Antibody variants against a recombinase catalytic domain

A phenylalanine on one helix stands out at this site, with a tyrosine a turn away and a short strand beside it. The target is a resolvase/invertase-type recombinase catalytic domain-containing protein from Eubacteriales, and the binder is an antibody Fv. All structures are predicted, and every outcome comes from computed assessment of their interfaces, with nothing measured.

Target sequence: MEKIKQAWIYCAIDAPEDTHGRLKEQFKRLYDYAEQGEFETIGSSSDCGSRPLMDRPGFRHFIEVAKKGRANVMLVINRNPLSYSSMQLAQIQAMAESLNVEIWSPQEGRIF

Starting design: VH: QVQLQQPGTDLVKPGASVKLSCKASGYTFKSRSMHWVKQRPGQGLEWIGNIYPSTGKINQNEKFKNKATLTVDKSSSTAYMHLSSLTSEDSAVYYCAIKYYFVFYWGQGTTLTVSS VL: DIVMTQSQKFMSTSVGDRVSVTCKASQNVYNNVAWYQQKPGQSPKALIYSFGLRQSGVPDRFTGSGSGTDFTLTISDVQSEDLTEYFCEQGSILPTTFGGGTKLEIK

Predicted structure:
Amino acid sequence: MEKIKQAWIYCAIDAPEDTHGRLKEQFKRLYDYAEQGEFETIGSSSDCGSRPLMDRPGFRHFIEVAKKGRANVMLVINRNPLSYSSMQLAQIQAMAESLNVEIWSPQEGRIF
Amino acid sequence: QVQLQQPGTDLVKPGASVKLSCKASGYTFKSRSMHWVKQRPGQGLEWIGNIYPSTGKINQNEKFKNKATLTVDKSSSTAYMHLSSLTSEDSAVYYCAIKYYFVFYWGQGTTLTVSS
Amino acid sequence: DIVMTQSQKFMSTSVGDRVSVTCKASQNVYNNVAWYQQKPGQSPKALIYSFGLRQSGVPDRFTGSGSGTDFTLTISDVQSEDLTEYFCEQGSILPTTFGGGTKLEIK
């Protein structure tokens, strides 16, 4: 049975403001990636700053949408918008498994 | 180029049923859900629901739960919406649409007139 | 259900003016608003998604702004063909809902 990949585009930067267009650049890259794959994009969100992932409003919006069964994939440019810490990445993997969602990037394909 | 081809008009009597069609071309039919939207004259747009051609999964607006049934025929790349127990309130333009880059690309619409 | 409100049903403007059409969501929809144009007797045409993503063939005089609950479609240097109806949409939280529309008319 083919799986519907209902994708959410998540963009994030460490800076408190996006003065150099990095969020728009991430969005465009992920947009194009989704169109080359078999992803149906349903929405997007973005975050600025260095808050822990679970405290970020844009990330929490994805969680809300995923819990309602609307999205089952999150697209990120790479692992950096999520965390640099291997311990935190393992926690994110456990969360993804519990929600039955996948996390993908252009260079790695499915991360989790 | 994406095309969603719908019959322009349909005239039916109250109490009858109708099956509206939407033939898709210019993209991979199974890769995107097909949406249906109702527009009454002088009124806003109402989302009826969508169907995923690959699995047959349906998300439907509760308002239309007992009015509309969505189906697809993958072999002909055609989506259908069956409307039952027609009344004058069902007279409207019905669009099929797909989302591409987060926005709807719309068919031409079918104008349904329910009249005795 | 998320209510998308366009408070002005009609707006008067002149060719060459700058006009802004507003849309308010009843709860936070982040960046997930799209704008459409609909001419009489035609199906809607997509203009812009949030982040200012203008669709192919849409003139750069159309811009989108806002996030959260308050969204604006701005048309600079209004042309005669722009004097038609515009509406917003959110689709990330089902059911998908639309604004009631704003018709631009000559002054």
């Amino acid at each position: 049975m083919e799986k519907i990949k209902q994708a959410w585009i998540y963009c994030a930067i460490d800076a408190p403001e996006d003065t150099h267009g990095r969020l728009k650049e991430q969005f465009k890259r992920l947009y194009d990636y989704a169109e080359q794959g078999e992803f149906e994009t349903i929405g997007s969100s973005s975050d600025c700053g260095s808050r822990p992932l679970m405290d970020r409003p844009g990330f929490r919006h994805f969680i809300e949408v995923a819990k309602k069964g609307r999205a089952n994939v999150m697209l990120v440019i790479n692992r950096n918008p999520l965390s640099y810490s291997s311990m935190q990445l393992a926690q994110i993997q456990a969360m993804a498994e519990s929600l039955n969602v996948e996390i993908w990037s252009p260079q790695e394909g499915r991360i989790f | 180029q994406v095309q969603l081809q719908q019959p322009g008009t349909d005239l039916v009597k109250p109490g009858a049923s109708v099956k509206l069609s939407c033939k898709a071309s210019g993209y991979t039919f199974k890769s995107r859900s097909m949406h249906w939207v109702k527009q009454r004259p002088g009124q806003g747009l109402e989302w009826i629901g969508n169907i995923y051609p690959s699995t047959g999964k349906i998300n439907q607006n509760e308002k239309f739960k007992n009015k509309a049934t969505l189906t697809v025929d993958k072999s002909s790349s055609t989506a259908y919406m069956h409307l039952s127990s027609l009344t004058s309130e069902d007279s409207a333009v019905y669009y099929c649409a797909i989302k591409y880059y987060f926005v709807f690309y719309w068919g031409q619409g079918t104008t349904l007139t329910v009249s005795s | 259900d998320i209510v998308m409100t366009q408070s002005q049903k009609f707006m008067s403007t002149s060719v060459g003016d700058r006009v802004s059409v507003t849309c308010k969501a009843s709860q936070n929809v982040y960046n997930n608003v799209a704008w459409y144009q609909q001419k009489p007797g035609q199906s809607p045409k997509a203009l812009i998604y949030s982040f200012g993503l203008r669709q192919s063939g849409v003139p750069d005089r159309f811009t989108g702004s806002g996030s959260g609950t308050d969204f604006t479609l701005t048309i600079s240097d209004v042309q005669s063909e722009d004097l038609t109806e515009y509406f917003c949409e959110q689709g990330s939280i089902l059911p998908t809902t639309f604004g009631g529309g704003t018709k631009l008319e000559i002054k």

Numbering is sequential along each chain. Antibody residues carry VH or VL, and all others belong to the target. Initially, VH F102 lies against that phenylalanine, F27, and its neighbours, with VL CDR-L2 alongside.

Round 1 makes the replacement VH H35R, which underperforms the starting design in silico by a wide margin. The histidine has no consistent target contact, yet the arginine variant cannot be placed reliably. Contacts do not explain this, though a long, charged side chain may disturb the packing beneath the loops.

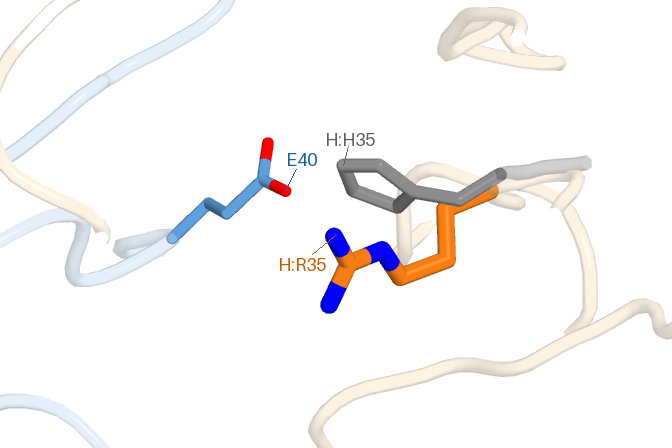
VH H35R is overlaid on the earlier pose near E40, with the old side chain gray, the new one orange and the target blue. Here and below, any dashes link polar atoms that lie close in one sampled model; the description keeps to bonds found in a majority of the models.

Round 2 pairs VH R32F with VH F102S and underperforms heavily, leaving the pose uncertain. VH R32 has no stable contact here, whereas VH F102 rests against I9, F27, Y31 and T41 to G43. A small, polar serine probably leaves that patch uncovered, although the two effects cannot be separated.

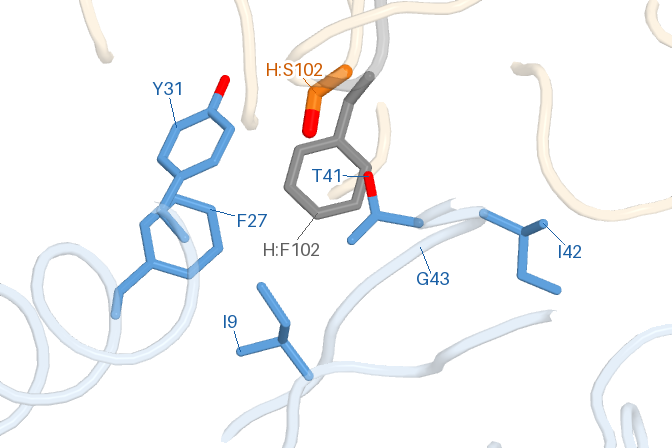
VH F102S is overlaid on the earlier pose among I9, F27, Y31 and T41 to G43.

In round 3, VL Y30K also falls far short in silico. The tyrosine lies against P57 and H61 and hydrogen-bonds to the P57 backbone; with lysine, no dependable pose emerges. A flexible, charged chain seems a poor substitute for a flat ring here.

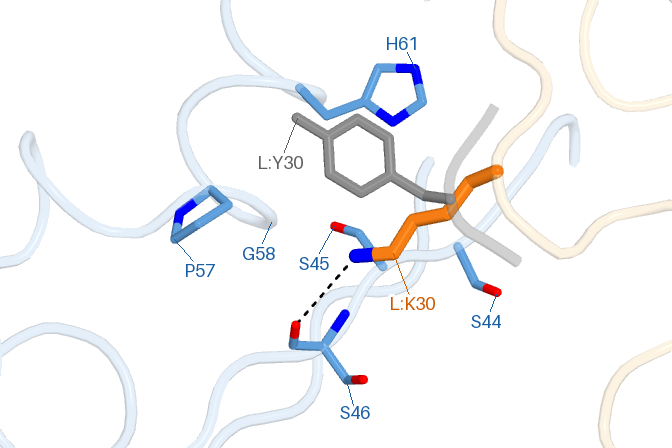
VL Y30K is shown with S44 to S46, P57, G58 and H61.

Round 4 tries VL G91A and performs on a par with the start. The backbone hydrogen bond to R70 disappears and the pose shifts. VH S33 loses its bonds to E40, while VH Y52 trades its bond to Q6 for contacts with E40 and the T41 backbone, and VH K57 reaches I4. Gains and losses appear to cancel.

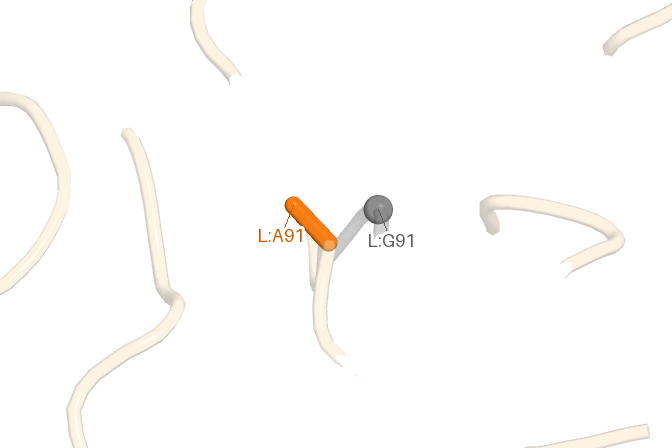
VL G91A is shown with the old binder overlaid on the new pose and no target residue close enough to draw.

Round 5 combines VL F51D and VL L94I, and underperforms sharply. The original residues touch F27 and R70 respectively, but the variant has no trustworthy placement. Putting a carboxylate against the F27 ring is the likelier cost, though neither replacement is tested alone.

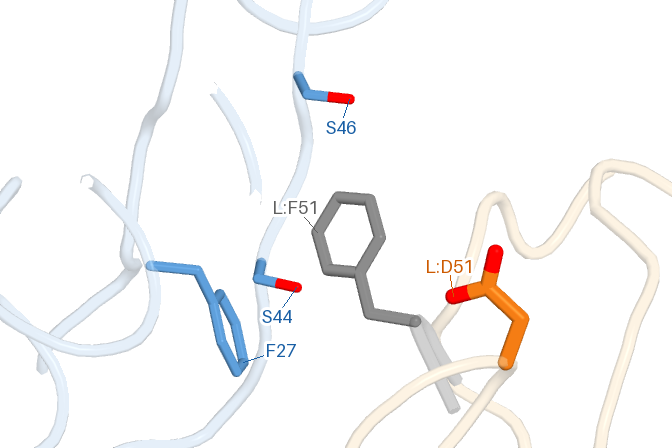
VL F51D is overlaid on the earlier pose near F27, S44 and S46.

Round 6 brings VH F102L with VL S92N, outperforms the start by a wide margin in silico, and becomes the current lead. The leucine gives up I9 and Y31 but still covers F27 and T41 to G43. The asparagine keeps the W8 contact and hydrogen-bonds to the S44 backbone, while its own backbone bonds to R70. Elsewhere, VH K57 gains a bond to the G69 backbone and VH Y52 loses its bond to Q6. A compact hydrophobe and an amide reaching the strand may both help.

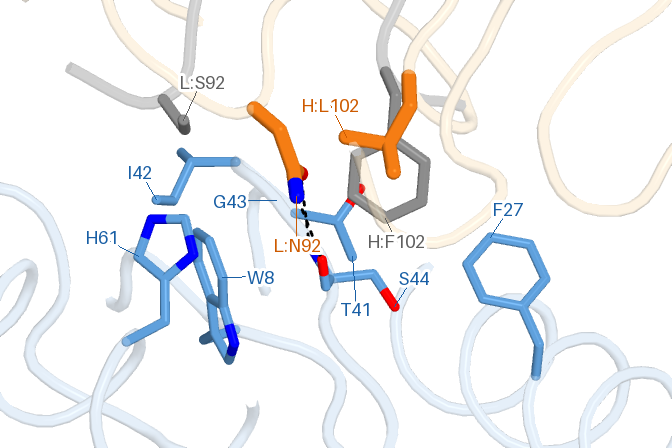
VH F102L and VL S92N are shown with W8, F27, T41 to S44 and H61.

With VH R32L and VH S33P, round 7 badly underperforms the current lead, and its pose is unresolved. In the lead, VH R32 forms a salt bridge with E35, and VH S33 bonds to E40 through both backbone and side chain. Leucine has no charge, and proline lacks both a hydroxyl and a backbone NH, so the pair plausibly removes both anchors.

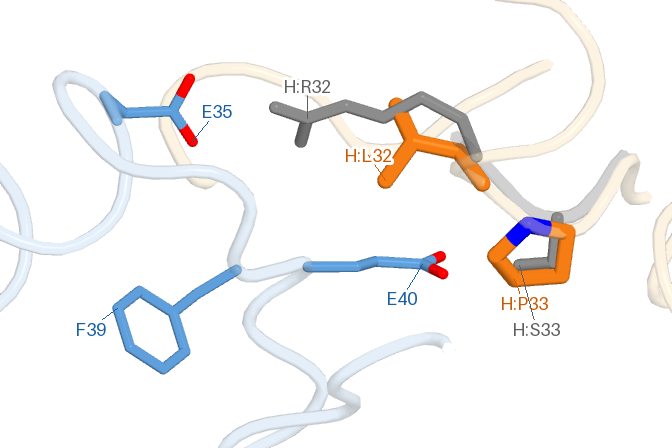
VH R32L and VH S33P are overlaid on the earlier pose near E35, F39 and E40.

Round 8 tests VL Y30F, which outperforms in silico and takes over as the current lead. By now the tyrosine touches S45, G58 and H61 without its original hydrogen bond. Phenylalanine keeps these contacts and adds P57, although VL N32 loses hold of S44. The ring apparently fits better without an unpaired hydroxyl.

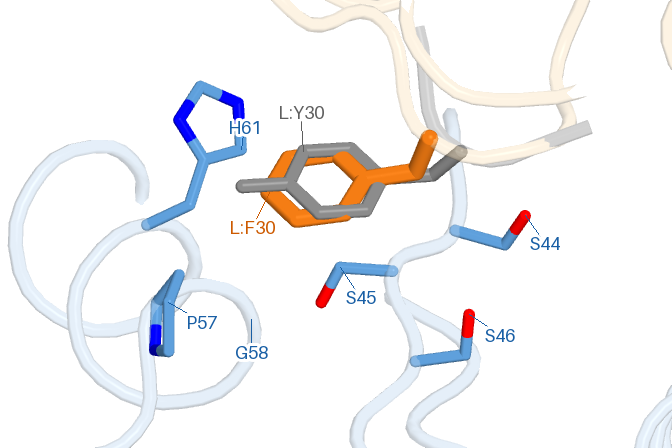
VL Y30F is shown with S44 to S46, P57, G58 and H61.

In round 9, VH Y100T plus VL F51Y roughly matches the current lead and is not kept. Threonine gives up the tyrosine's contact with E35 and only grazes Y31, while the new VL ring still meets L23, K24 and F27. The packing on E35 looks dispensable.

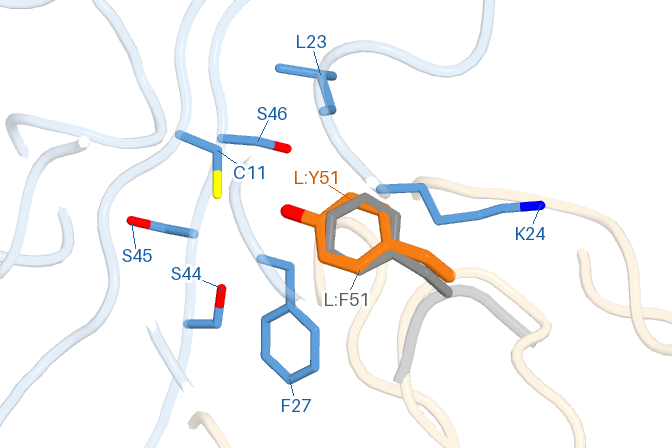
VL F51Y is shown with L23, K24, F27 and S44 to S46.

Round 10, VH R32M with VL F30I, underperforms by a long way. Methionine merely brushes E35 and E40, and the salt bridge is gone. Isoleucine reaches the same residues as the ring, while elsewhere VL Y49 leaves F27. The lost charge pair is a plausible cause, but a branched side chain may also cover P57 and H61 less well.

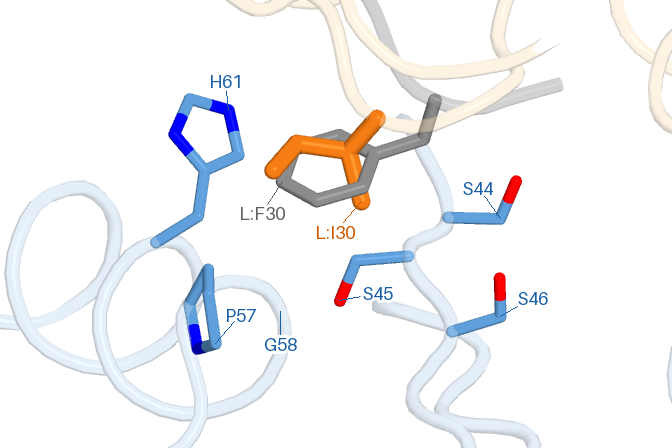
VL F30I is shown with S44 to S46, P57, G58 and H61.

Round 11 introduces VH Y101R, VH L102F, VL L53M and VL N92T, and strongly underperforms in silico. The arginine forfeits the tyrosine's hydrogen bonds to Y31 and D32 and pairs with E35, while VH R32 loses that salt bridge, suggesting competition. The phenylalanine regains I9 and Y31 but misses F27, the methionine trades K24 for Y31, and the threonine lacks the bond to S44. Any of these could contribute.

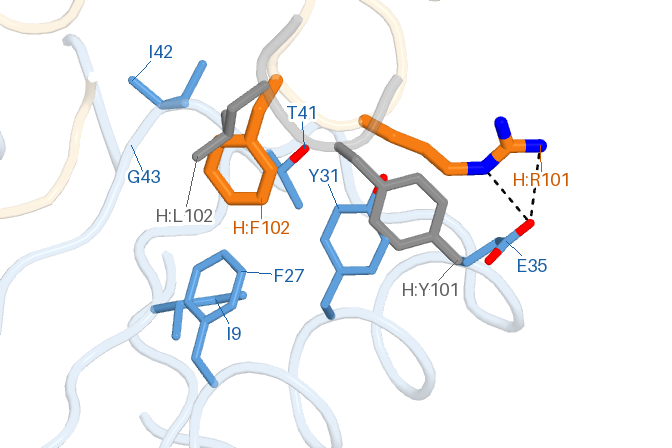
VH L102F and VH Y101R are shown with I9, F27, Y31, E35 and T41 to G43.

Round 12 applies VH Y52L, VH T55N, VH Y101K and VL N31H, outperforms the current lead, and replaces it. The leucine keeps Q6 and exchanges E40 for I4, a natural hydrophobic partner. VH position 55 has no regular contact either way. The lysine retains its packing and backbone bond with Y31 but drops D32, and the histidine loses the bond to S46. Nearby, VH S54 meets I4 and VH K57 bonds to Q6. Closer fit around I4 and Q6 may explain the gain, though no replacement is isolated.

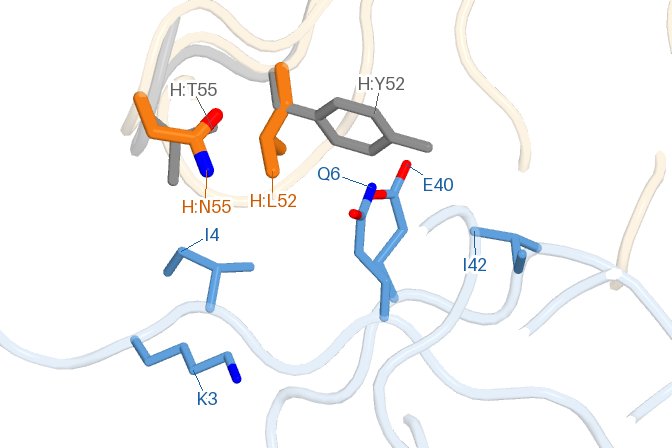
VH Y52L and VH T55N are shown with K3, I4, Q6, E40 and I42.

In round 13, VH R32Q, VH L52Y, VL F51E and VL L94V together underperform severely, with no credible pose. The outgoing residues supply the E35 salt bridge and packing on I4, Q6, the F27 helix and R70. Losing the arginine and placing an acid beside F27 both echo earlier setbacks, but the cause remains ambiguous.

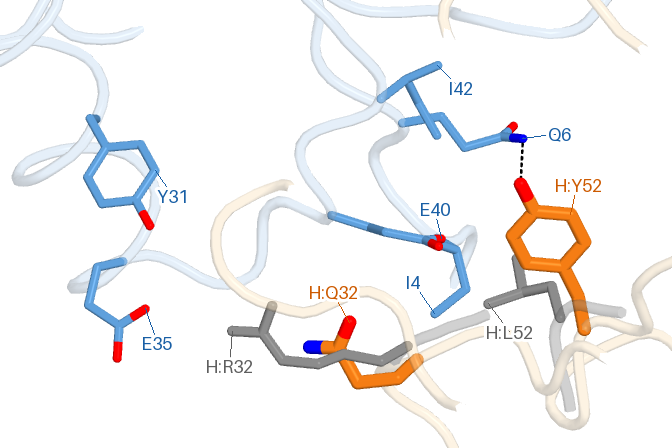
VH L52Y and VH R32Q are shown with I4, Q6, Y31, E35, E40 and I42.

Round 14 tries VH Y100L with VH K101H and comes out about level in silico, so the current lead stands. Leucine leaves E35 and only skims Y31. Histidine preserves the lysine's contacts and adds a hydrogen bond to Y31, while VL H31 bonds to S46. The extra bonds bring no evident net benefit.

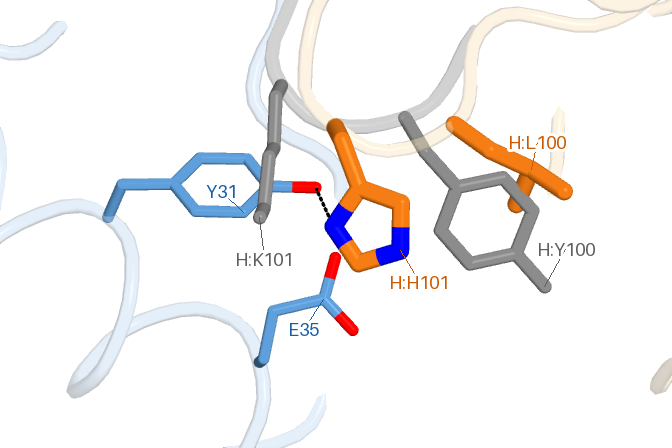
VH K101H and VH Y100L are shown with Y31 and E35.

Round 15 tests VL F51Y alone, which ties with the current lead and is not adopted. Either ring contacts L23, K24 and F27, so the hydroxyl appears neither useful nor costly.

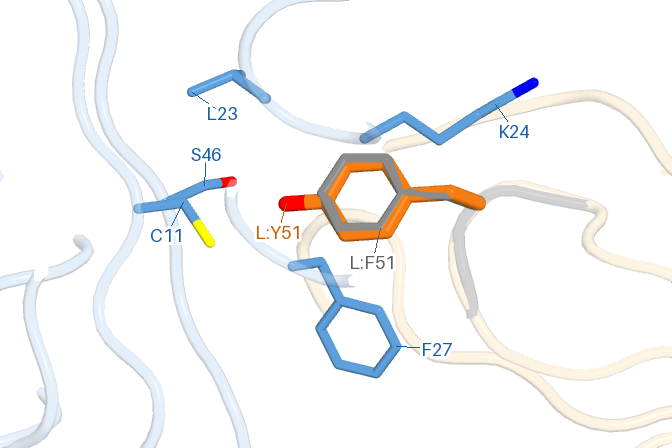
VL F51Y is shown with C11, L23, K24, F27 and S46.

The best design is the one from round 12, carrying VH Y52L, VH T55N, VH Y101K, VH F102L, VL Y30F, VL N31H and VL S92N. It far outperforms the start in silico, and its interface is confidently predicted.

Final design: VH: QVQLQQPGTDLVKPGASVKLSCKASGYTFKSRSMHWVKQRPGQGLEWIGNILPSNGKINQNEKFKNKATLTVDKSSSTAYMHLSSLTSEDSAVYYCAIKYKLVFYWGQGTTLTVSS VL: DIVMTQSQKFMSTSVGDRVSVTCKASQNVFHNVAWYQQKPGQSPKALIYSFGLRQSGVPDRFTGSGSGTDFTLTISDVQSEDLTEYFCEQGNILPTTFGGGTKLEIK

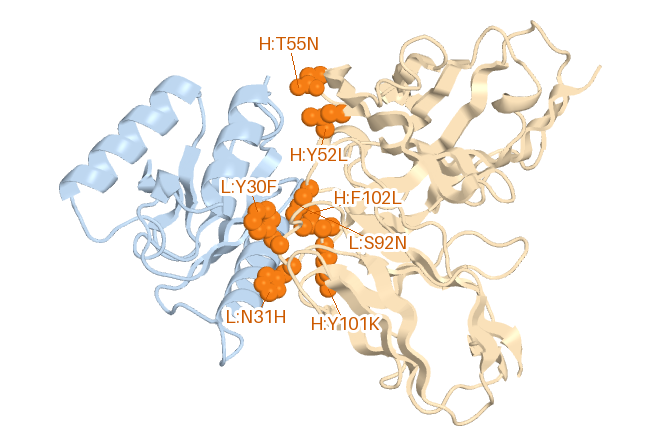
The final complex is shown with the target pale blue, the binder pale orange and the changed side chains as orange spheres.

The predictions favor hydrophobic cover for F27, with leucine at VH 102 and aromatic rings at VL 49 and VL 51. They favor phenylalanine at VL 30 against P57 and H61, and designs with asparagine at VL 92 reaching the S44 backbone and leucine at VH 52 against I4 and Q6. VH R32 and VH S33 supply polar partners for E35 and E40, while VH 100 and VH 101 allow some variety.

They disfavor arginine at VH 35 and lysine at VL 30. On the weaker evidence of combined replacements, they also argue against acids at VL 51, serine at VH 102, proline at VH 33, arginine at VH 101 and any loss of the charge at VH 32.